Antibody mutations at the surface of a UBX domain-containing protein

The starting design was an antibody Fv directed at a UBX domain-containing protein from Aspergillus. All structures and binding outcomes described here were computed, not measured.

Target sequence: MSDRKRVIIRFDWDKFNDVNEKVINIIREDTGTDQFIVQPSYPPVYHPPPLSEDAIEKLKALDGVQLTFPDDEE

Starting design: VH: QVQLQQSGPELVKPGASVKISCKASGYTFTDDEMNWVKQRPGQGLEWIGRIIVALDIVNYSEKFKGKATLTADKSSSTAYMHLSSLTSVDSAVYFCARIRIWGAALQGVMYWGQGTSVTVSS VL: DILLTQSPAILSVSPGERVSLSCRASQSIVNNLHWYQQRTNGSPRPLIKYASTLESGIPSRFSGSGSGTDFTLNINSVESEDIADYFCQQSFSLPWTFGAGTKLELK

Predicted structure:
């Protein structure tokens, strides 16, 4: 019920190409979609649907992936 | 067909303000980043800023902080740019230009409105 | 800020000639470069996105190449309707920036 959180996903400059497919797969498996807001830049900034704790832990394990939780205290 | 329709020409005196509108049709308004660009006659293009309504993000070029204010109205699919304290250097054509930000496709190219001429005359 | 330097500033050509317009970035922007055409009293229209991808509805005489810092827009047989200013724009990082443009004119 309350186990999903909004997350903003950023990438290390030099790791994006290596890790991006894994990130997209985690989001797709967890949320059922790979369509979401992508803030233009290089690397891009991903704003996926709210993710489960399991998906978040999988993302944290990836090298070159940075997570920010906008619902946490400013 | 996607269209960006801007408000009409403005002729104003120094010290006045102007608010330019940019109405989007043919796309979901919240799937876009709306940019504003200045072009003086015989000059290049200057990026003013952008608004992303879906993310509550507004970014300004340093040159235009304090000069320009960007807002949007989801219900009318309209973006606005307010320019304050106008002087002769603000006389230009102002464009809105959208970038699609929904989905994994290549994104970053701008699709432009027709432009709004602002003339500041004493 | 990423500076985009376009050359030449003005290019005069005969109908049917092949032309190449240059855009050079002050740092690598990978392929995050877009080309626009602006006719007199008109608004910019996209021609090429991501250095080399032709925008839908643009004639095939237009093409783009390059990556990193050096980019080229080609018109393989110039027509009278191609008289315009041509701008490059980067979408690598804020602030978005534009080249100063190349004015194409016919002799």
């Amino acid at each position: 019920m309350s186990d999903r959180k909004r997350v903003i996903i950023r990438f290390d400059w030099d790791k994006f190409n290596d890790v991006n497919e894994k990130v997209i797969n985690i989001i797709r498996e967890d949320t059922g979609t790979d369509q979401f807001i992508v803030q233009p830049s290089y690397p891009p900034v991903y704003h996926p649907p709210p993710l489960s704790e399991d998906a978040i832990e999988k993302l944290k394990a990836l090298d070159g992936v940075q997570l920010t939780f906008p619902d946490d205290e400013e | 067909q996607v269209q960006l329709q801007q408000s009409g020409p403005e002729l104003v005196k120094p010290g006045a303000s102007v608010k330019i509108s940019c109405k989007a049709s043919g796309y979901t308004f919240t799937d876009d980043e709306m940019n504003w660009v200045k072009q003086r006659p015989g000059q290049g293009l200057e990026w003013i800023g952008r608004i992303i309504v879906a993310l509550d993000i507004v970014n300004y070029s340093e040159k235009f902080k304090g000069k320009a204010t960007l807002t949007a109205d989801k219900s009318s699919s309209t973006a606005y740019m307010h320019l304050s304290s106008l002087t002769s250097v603000d006389s230009a054509v102002y464009f809105c230009a959208r970038i699609r930000i929904w989905g994994a496709a290549l994104q970053g190219v701008m699709y432009w409105g027709q432009g709004t001429s602002v003339t500041v005359s004493s | 800020d990423i500076l985009l330097t376009q050359s030449p500033a003005i290019l005069s050509v005969s109908p049917g000639e092949r032309v190449s317009l240059s855009c050079r970035a002050s740092q690598s922007i990978v392929n995050n470069l877009h080309w626009y055409q602006q006719r007199t009293n008109g608004s910019p229209r996209p021609l090429i996105k991501y250095a080399s991808t032709l925008e839908s509805g643009i004639p095939s005489r237009f093409s783009g190449s390059g990556s990193g810092t050096d980019f080229t827009l080609n018109i393989n047989s110039v027509e009278s309707e191609d008289i315009a200013d041509y701008f490059c724009q980067q979408s690598f990082s804020l602030p978005w920036t534009f080249g100063a443009g190349t004015k194409l004119e016919l002799k």

Residues are numbered sequentially along each chain, not by an antibody scheme. The Fv sat along a target loop running from Gln35 to Tyr42. In CDR-H3, heavy-chain Ile101 and Gly103 formed backbone hydrogen bonds with target Val38 and Phe36, respectively, while heavy-chain Trp102 lay across target Gln35, Phe36 and Ile37. Heavy-chain Leu55 met target Ile37 and His47. Light-chain Val30, Phe92 and Trp96 together covered target Trp13, Pro40 and Tyr42. Each new design was made from the best design so far and compared with it.

1. The first design combined heavy-chain Ala104Val in CDR-H3 with light-chain Val30Arg in CDR-L1. The alanine had grazed target Asp34 and Gln35, and the valine had rested on target Tyr42. From what the model said, the pair likely enhanced binding, and both were kept. Heavy-chain Val104 reached target Ile24, Phe36 and Tyr46, while the arginine stayed against Tyr42 and added a hydrogen bond to it. Either gain may have helped.

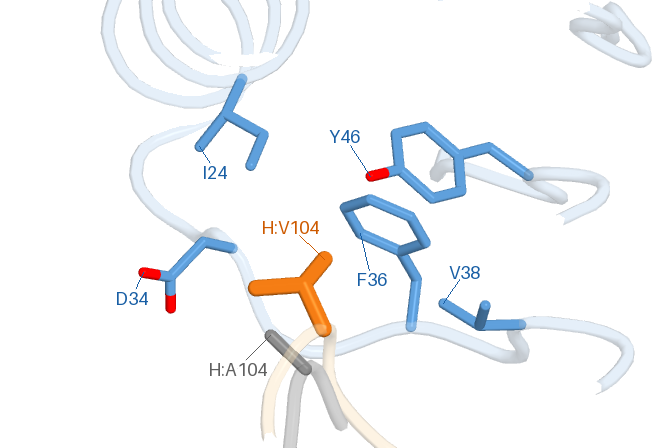
Heavy-chain Ala104Val, with the old side chain gray, the new one orange, and target residues including Ile24, Phe36 and Tyr46 blue. The close-ups each come from a single predicted structure, whose polar contacts are dashed; some don't hold up in repeat predictions, and the text doesn't count them.

2. Heavy-chain Gly103Pro and light-chain Arg30Met replaced the residues hydrogen-bonded to target Phe36 and Tyr42, respectively. Computationally, this binder bound very unfavorably compared with the best design so far. It could not be placed reliably. Proline lacks a backbone NH and methionine lacks arginine's polar tip, so both bonds may have suffered.

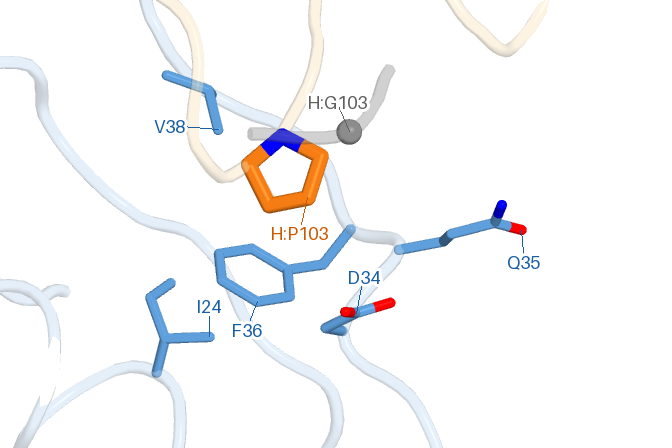
Heavy-chain Gly103Pro beside target Gln35, Phe36 and Val38.

3. The binder was altered by heavy-chain Gly103Met and light-chain Phe92Ser. The glycine had paired with target Phe36, and the CDR-L3 phenylalanine had held target Tyr42 through packing and a backbone bond. The predicted grip was greatly loosened. No trustworthy pose emerged, though crowding at the glycine site and loss of an aromatic ring were plausible causes.

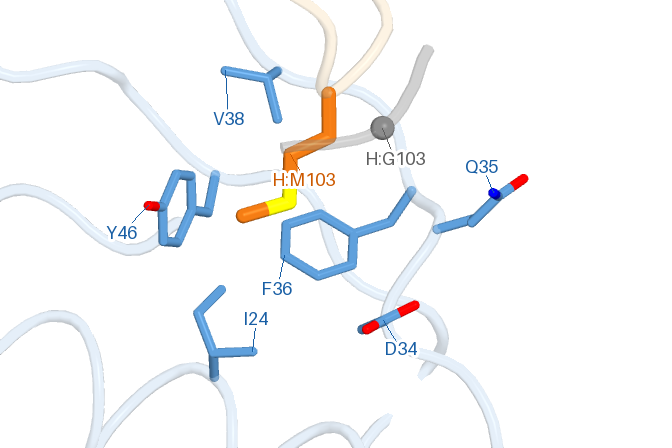
Heavy-chain Gly103Met near target Ile24, Phe36 and Val38.

4. Heavy-chain Ile57Gln changed a CDR-H2 residue that skimmed target Gln39, and heavy-chain Val104Tyr changed one nestled against target Ile24, Phe36 and Tyr46. According to the model, they likely diminished binding. The glutamine remained peripheral, the tyrosine lost Phe36, and heavy-chain Leu55 left target Ile37. The ring may have been too large for the site.

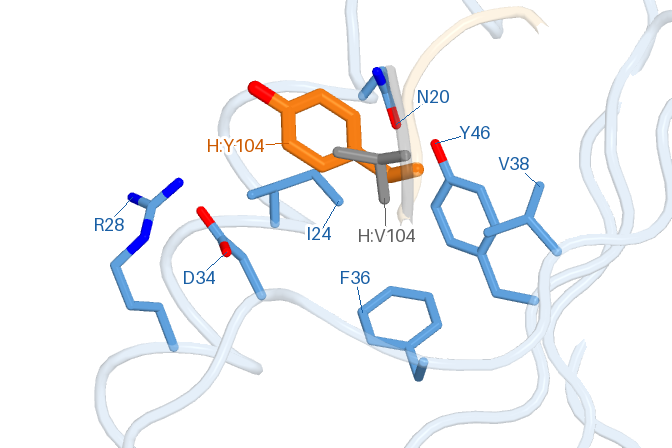
Heavy-chain Val104Tyr among target Ile24, Phe36 and Tyr46.

5. Heavy-chain Ile101Leu and Trp102Ile changed neighbors in CDR-H3. The first had touched target Ile37 and Pro40 and bonded to Val38, and the second had covered target Gln35 through Ile37. In the calculation, this binder bound more favorably, and both mutations were carried forward. The new residues kept the same partners, so the contacts did not explain the gain.

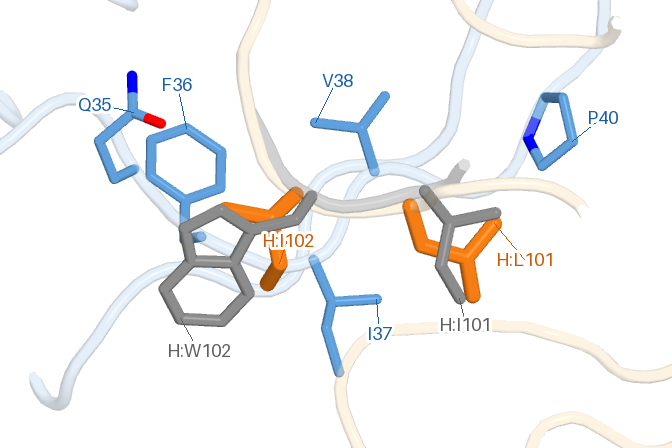
Heavy-chain Ile101Leu and Trp102Ile along target Gln35 to Val38 and Pro40.

6. Heavy-chain Arg100Asn and Leu106Pro altered CDR-H3 residues that had only brushed target Gln35 and Pro44, respectively. The modelled grip was tightened, and this became the best design so far. Neither new residue touched the target consistently. The benefit may have been indirect, perhaps through the shape or stiffness of the loop.

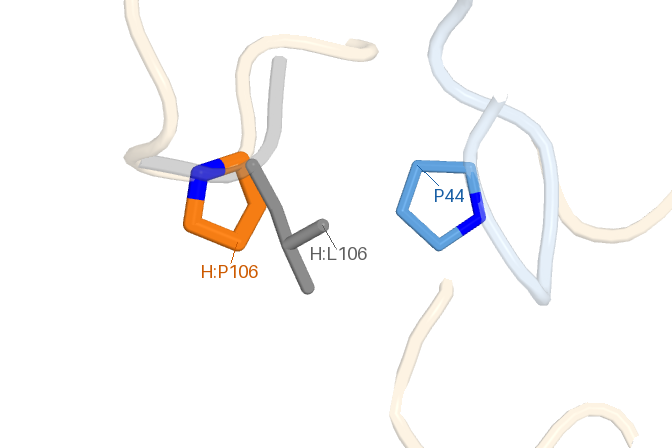
Heavy-chain Leu106Pro with target Pro44.

7. Heavy-chain Ile52Asn replaced a CDR-H2 residue resting on target Gln39, and heavy-chain Leu101Val shortened one spanning target Ile37 and Pro40. The model indicated that binding likely fell sharply. The asparagine made only glancing contact, and the valine kept its backbone bond but lost Ile37. Reduced nonpolar packing probably outweighed new contacts from heavy-chain Arg50 and Leu55.

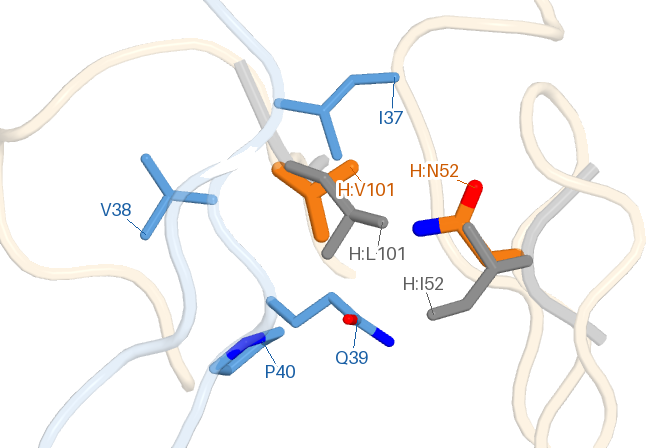
Heavy-chain Leu101Val and Ile52Asn beside target Ile37 to Pro40.

8. Heavy-chain Arg50Leu and Ile52Val both lay near target Gln39, which the arginine had grazed and the isoleucine had pressed against. Computationally, this binder bound comparably to the best design so far, and it was not adopted. The leucine had no lasting contact, while the valine shifted to target Ile37. A smaller branched residue seemed tolerable there, at least in this pairing.

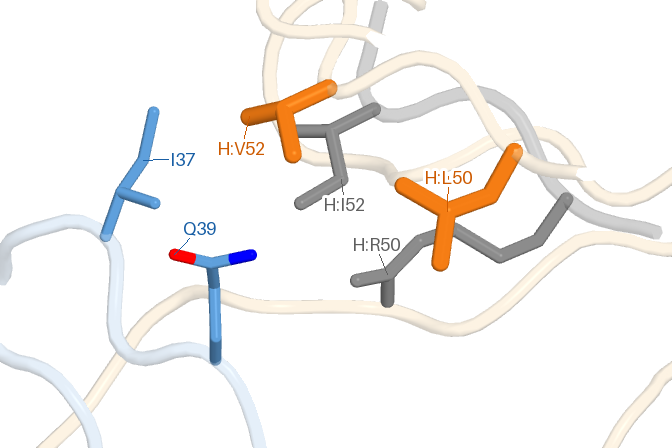
Heavy-chain Ile52Val and Arg50Leu with target Ile37 and Gln39.

9. Heavy-chain Gly103Pro was paired with light-chain Phe92Leu. The glycine had bonded to target Phe36, and the phenylalanine had lain against target Trp13 and Tyr42. The predicted hold became far weaker. With no dependable pose, the cause was uncertain, although proline may again have disrupted the backbone pairing.

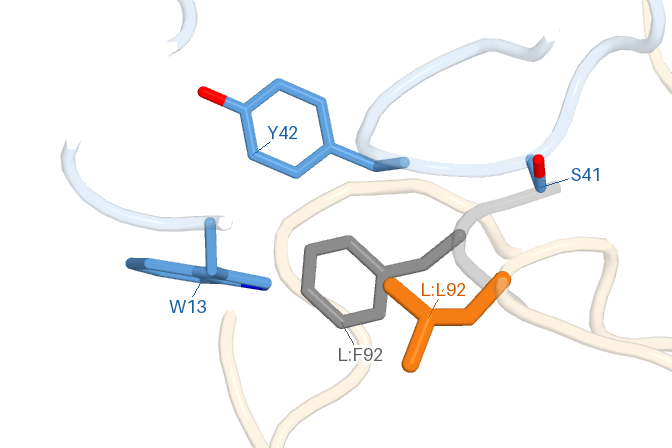
Light-chain Phe92Leu near target Trp13, Ser41 and Tyr42.

10. Heavy-chain Leu101Ile restored the original residue over target Ile37 and Pro40, while light-chain Phe92Leu replaced the ring against target Trp13 and Tyr42. By the model's account, binding was likely much diminished. The isoleucine preserved its position's contacts, whereas light-chain Leu92 held Tyr42 but missed Trp13. That suggested the ring mattered, though the reversion could also have contributed.

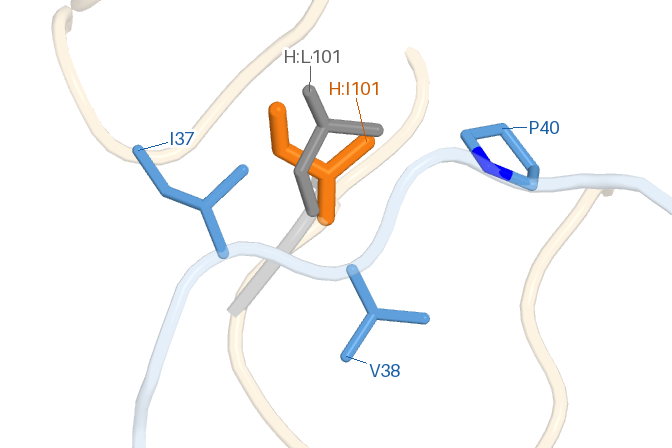
Heavy-chain Leu101Ile beside target Ile37, Val38 and Pro40.

11. Heavy-chain Leu101Val and Val104Ser trimmed two side chains, the first touching target Ile37 and Pro40 and the second target Ile24, Asp34 and Phe36. In the calculation, this binder bound far less favorably. The serine gained a backbone bond to Asp34 but lost Phe36, the new valine missed Pro40, and light-chain Phe92 left target Trp13. The added bond apparently could not replace the hydrophobic packing.

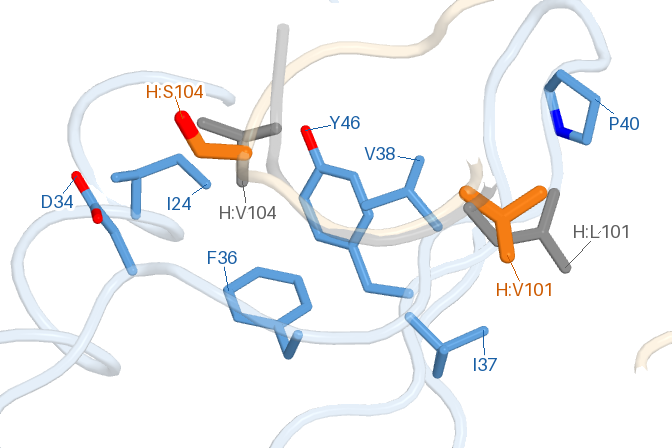
Heavy-chain Val104Ser and Leu101Val with target Ile24, Asp34, Phe36, Ile37 and Pro40.

12. CDR-H2 was altered by heavy-chain Leu55Arg and Ile57Val, where the old residues had leaned on target His47 and skimmed target Gln39, respectively. The computed grip was greatly loosened. The valine made no stable contact, and the arginine sat near target Arg6, suggesting repulsion between positive charges. Some packing against target Trp13, Asp34 and Pro40 also disappeared.

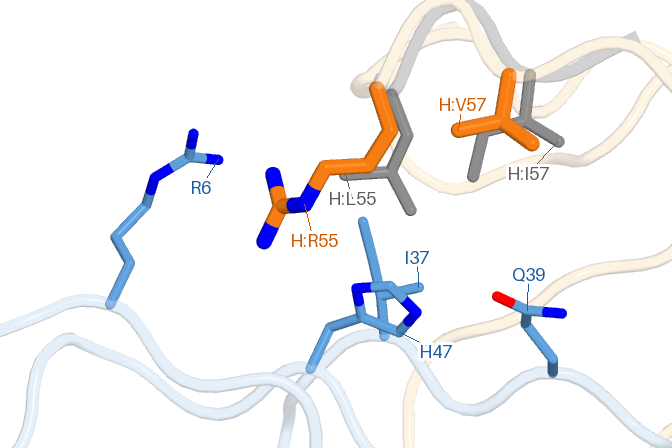
Heavy-chain Leu55Arg and Ile57Val with target Arg6, Gln39 and His47.

13. Heavy-chain Gly103Thr changed the backbone partner of target Phe36, and light-chain Tyr50Phe changed a CDR-L2 residue with no regular target contact. From what the model said, binding likely dropped steeply. The threonine lost the backbone bond, and heavy-chain Val104 also lost Phe36. A side chain here probably kept the two backbones apart.

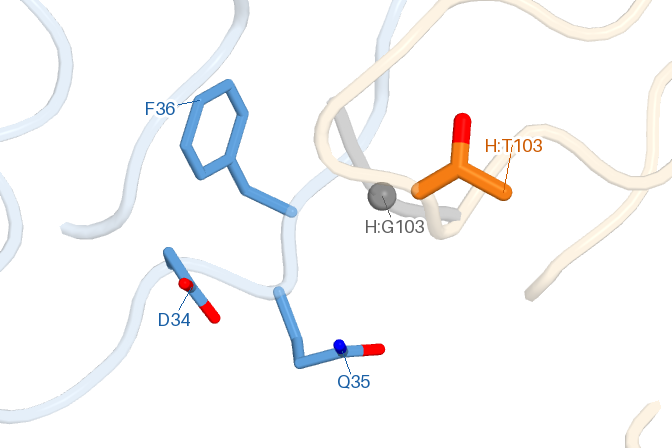
Heavy-chain Gly103Thr beside target Asp34, Gln35 and Phe36.

14. Heavy-chain Leu101Glu came with light-chain Arg30Tyr. The leucine had covered target Ile37 and Pro40, and the arginine had hydrogen-bonded to target Tyr42. Computationally, this binder compared very poorly with the best design so far. Its position was uncertain, but burying a charge against nonpolar residues would be costly, as might losing the arginine's bond.

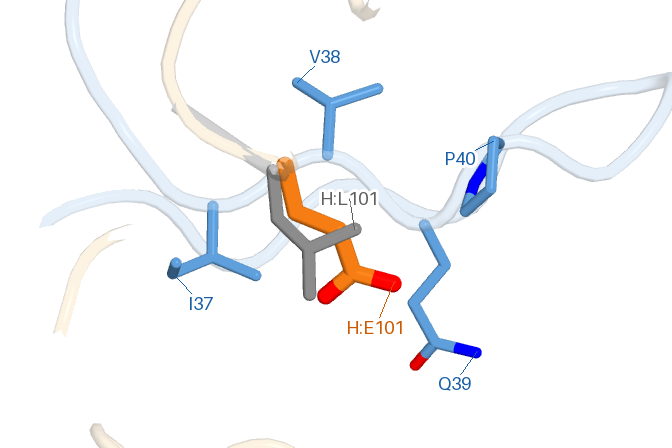
Heavy-chain Leu101Glu near target Ile37 to Pro40.

15. Heavy-chain Thr30Ile altered a CDR-H1 residue at the fringe of target Ile37, and heavy-chain Ile52Arg altered one lying on target Gln39. The predicted grip became much looser. The model found no convincing placement. A long, charged arginine may have been hard to fit so close to the target loop.

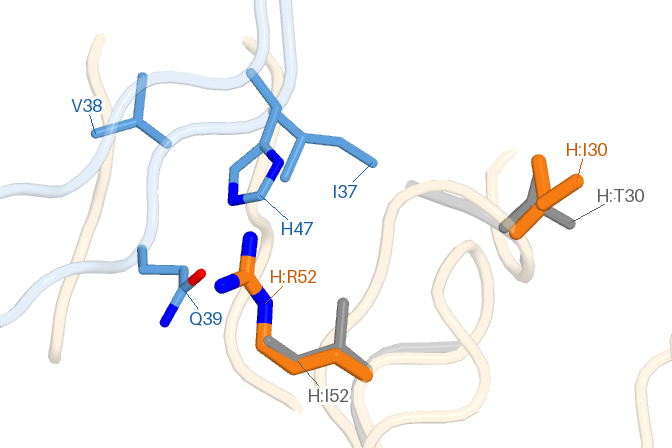
Heavy-chain Ile52Arg and Thr30Ile, laid onto the earlier design's pose, with target Ile37, Gln39 and His47.

16. Heavy-chain Ile52Leu reshaped the side chain against target Gln39, and light-chain Tyr50Met replaced a ring with no persistent target contact. The model suggested that they likely diminished binding. The leucine still met Gln39, the methionine stayed clear, and heavy-chain Pro106 gained target Val38 and Pro40. These contacts left the decline unexplained.

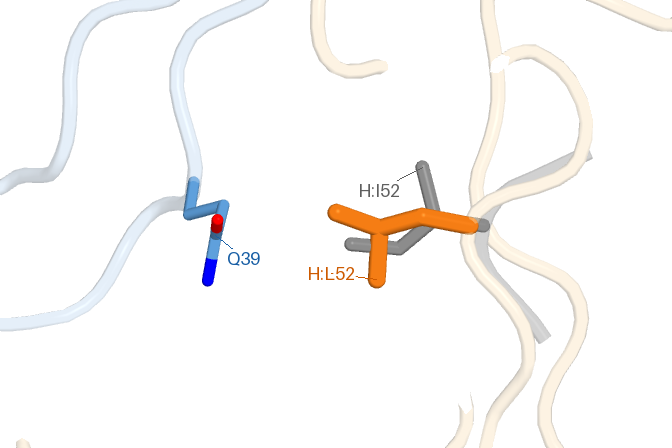
Heavy-chain Ile52Leu with target Gln39.

17. Heavy-chain Ile99Val changed a CDR-H3 residue with no firm target contact, while heavy-chain Val104Phe enlarged one touching target Ile24, Asp34 and Phe36. As computed, this binder bound less favorably. The new valine stayed off the target. The phenylalanine added target Val38 and Tyr46, but light-chain Phe92 and Trp96 lost target Trp13 and Pro40, respectively. Bulk at one end of the interface may have unseated the other.

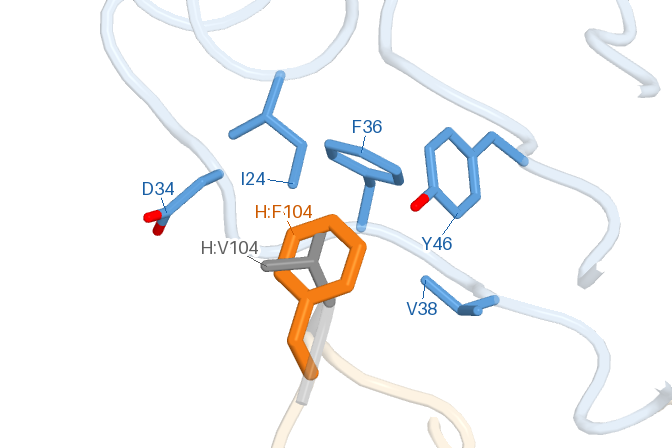
Heavy-chain Val104Phe among target Ile24, Phe36, Val38 and Tyr46.

18. The binder was altered by heavy-chain Glu33Pro in CDR-H1 and light-chain Asn32Ser in CDR-L1. Both old residues had lightly touched target Pro40, and the asparagine also target Tyr42. The modelled grip was greatly weakened. No reliable pose was available to show why, though proline may have distorted the heavy-chain backbone.

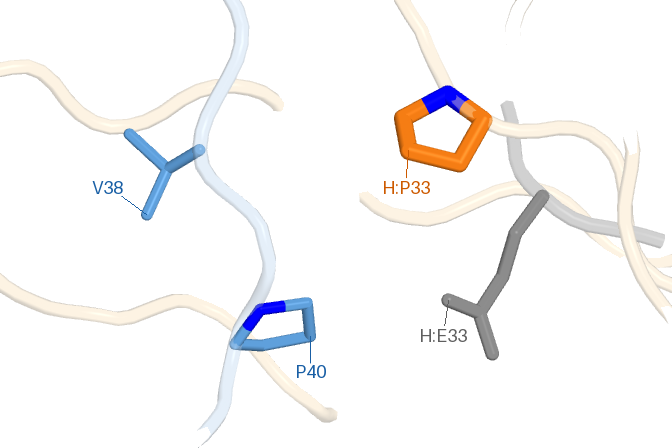
Heavy-chain Glu33Pro near target Val38 and Pro40.

The best overall was design 6, carrying heavy-chain Arg100Asn, Ile101Leu, Trp102Ile, Ala104Val and Leu106Pro with light-chain Val30Arg. It was predicted to bind far better than the starting design, with moderate confidence in its interface.

Final design: VH: QVQLQQSGPELVKPGASVKISCKASGYTFTDDEMNWVKQRPGQGLEWIGRIIVALDIVNYSEKFKGKATLTADKSSSTAYMHLSSLTSVDSAVYFCARINLIGVAPQGVMYWGQGTSVTVSS VL: DILLTQSPAILSVSPGERVSLSCRASQSIRNNLHWYQQRTNGSPRPLIKYASTLESGIPSRFSGSGSGTDFTLNINSVESEDIADYFCQQSFSLPWTFGAGTKLELK

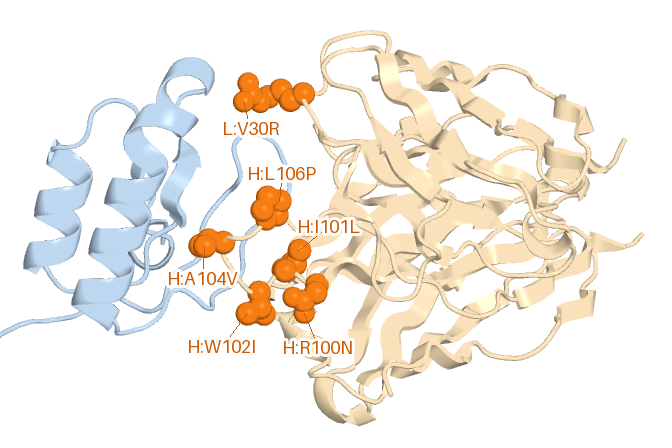
The final complex, with the target pale blue, the binder pale orange and side chains that differ from the start as orange spheres.

The predictions favored a binder whose CDR-H3 paired its backbone with target Phe36 and Val38 and surrounded those bonds with medium-sized nonpolar side chains. On the heavy chain, that meant leucine at 101, isoleucine at 102, glycine at 103 and valine at 104, supported by isoleucine or perhaps valine at 52 and leucine at 55. On the light chain, they favored Arg30 hydrogen-bonded to target Tyr42, aromatic Phe92 against target Trp13 and Tyr42, and Trp96 on target Pro40.

Because mutations came in pairs, each single preference remained an inference. The predictions argued against any side chain at heavy-chain 103, a shorter or charged residue at heavy-chain 101, an aromatic ring or serine at heavy-chain 104, arginine at heavy-chain 52 or 55, and removal of the ring at light-chain 92.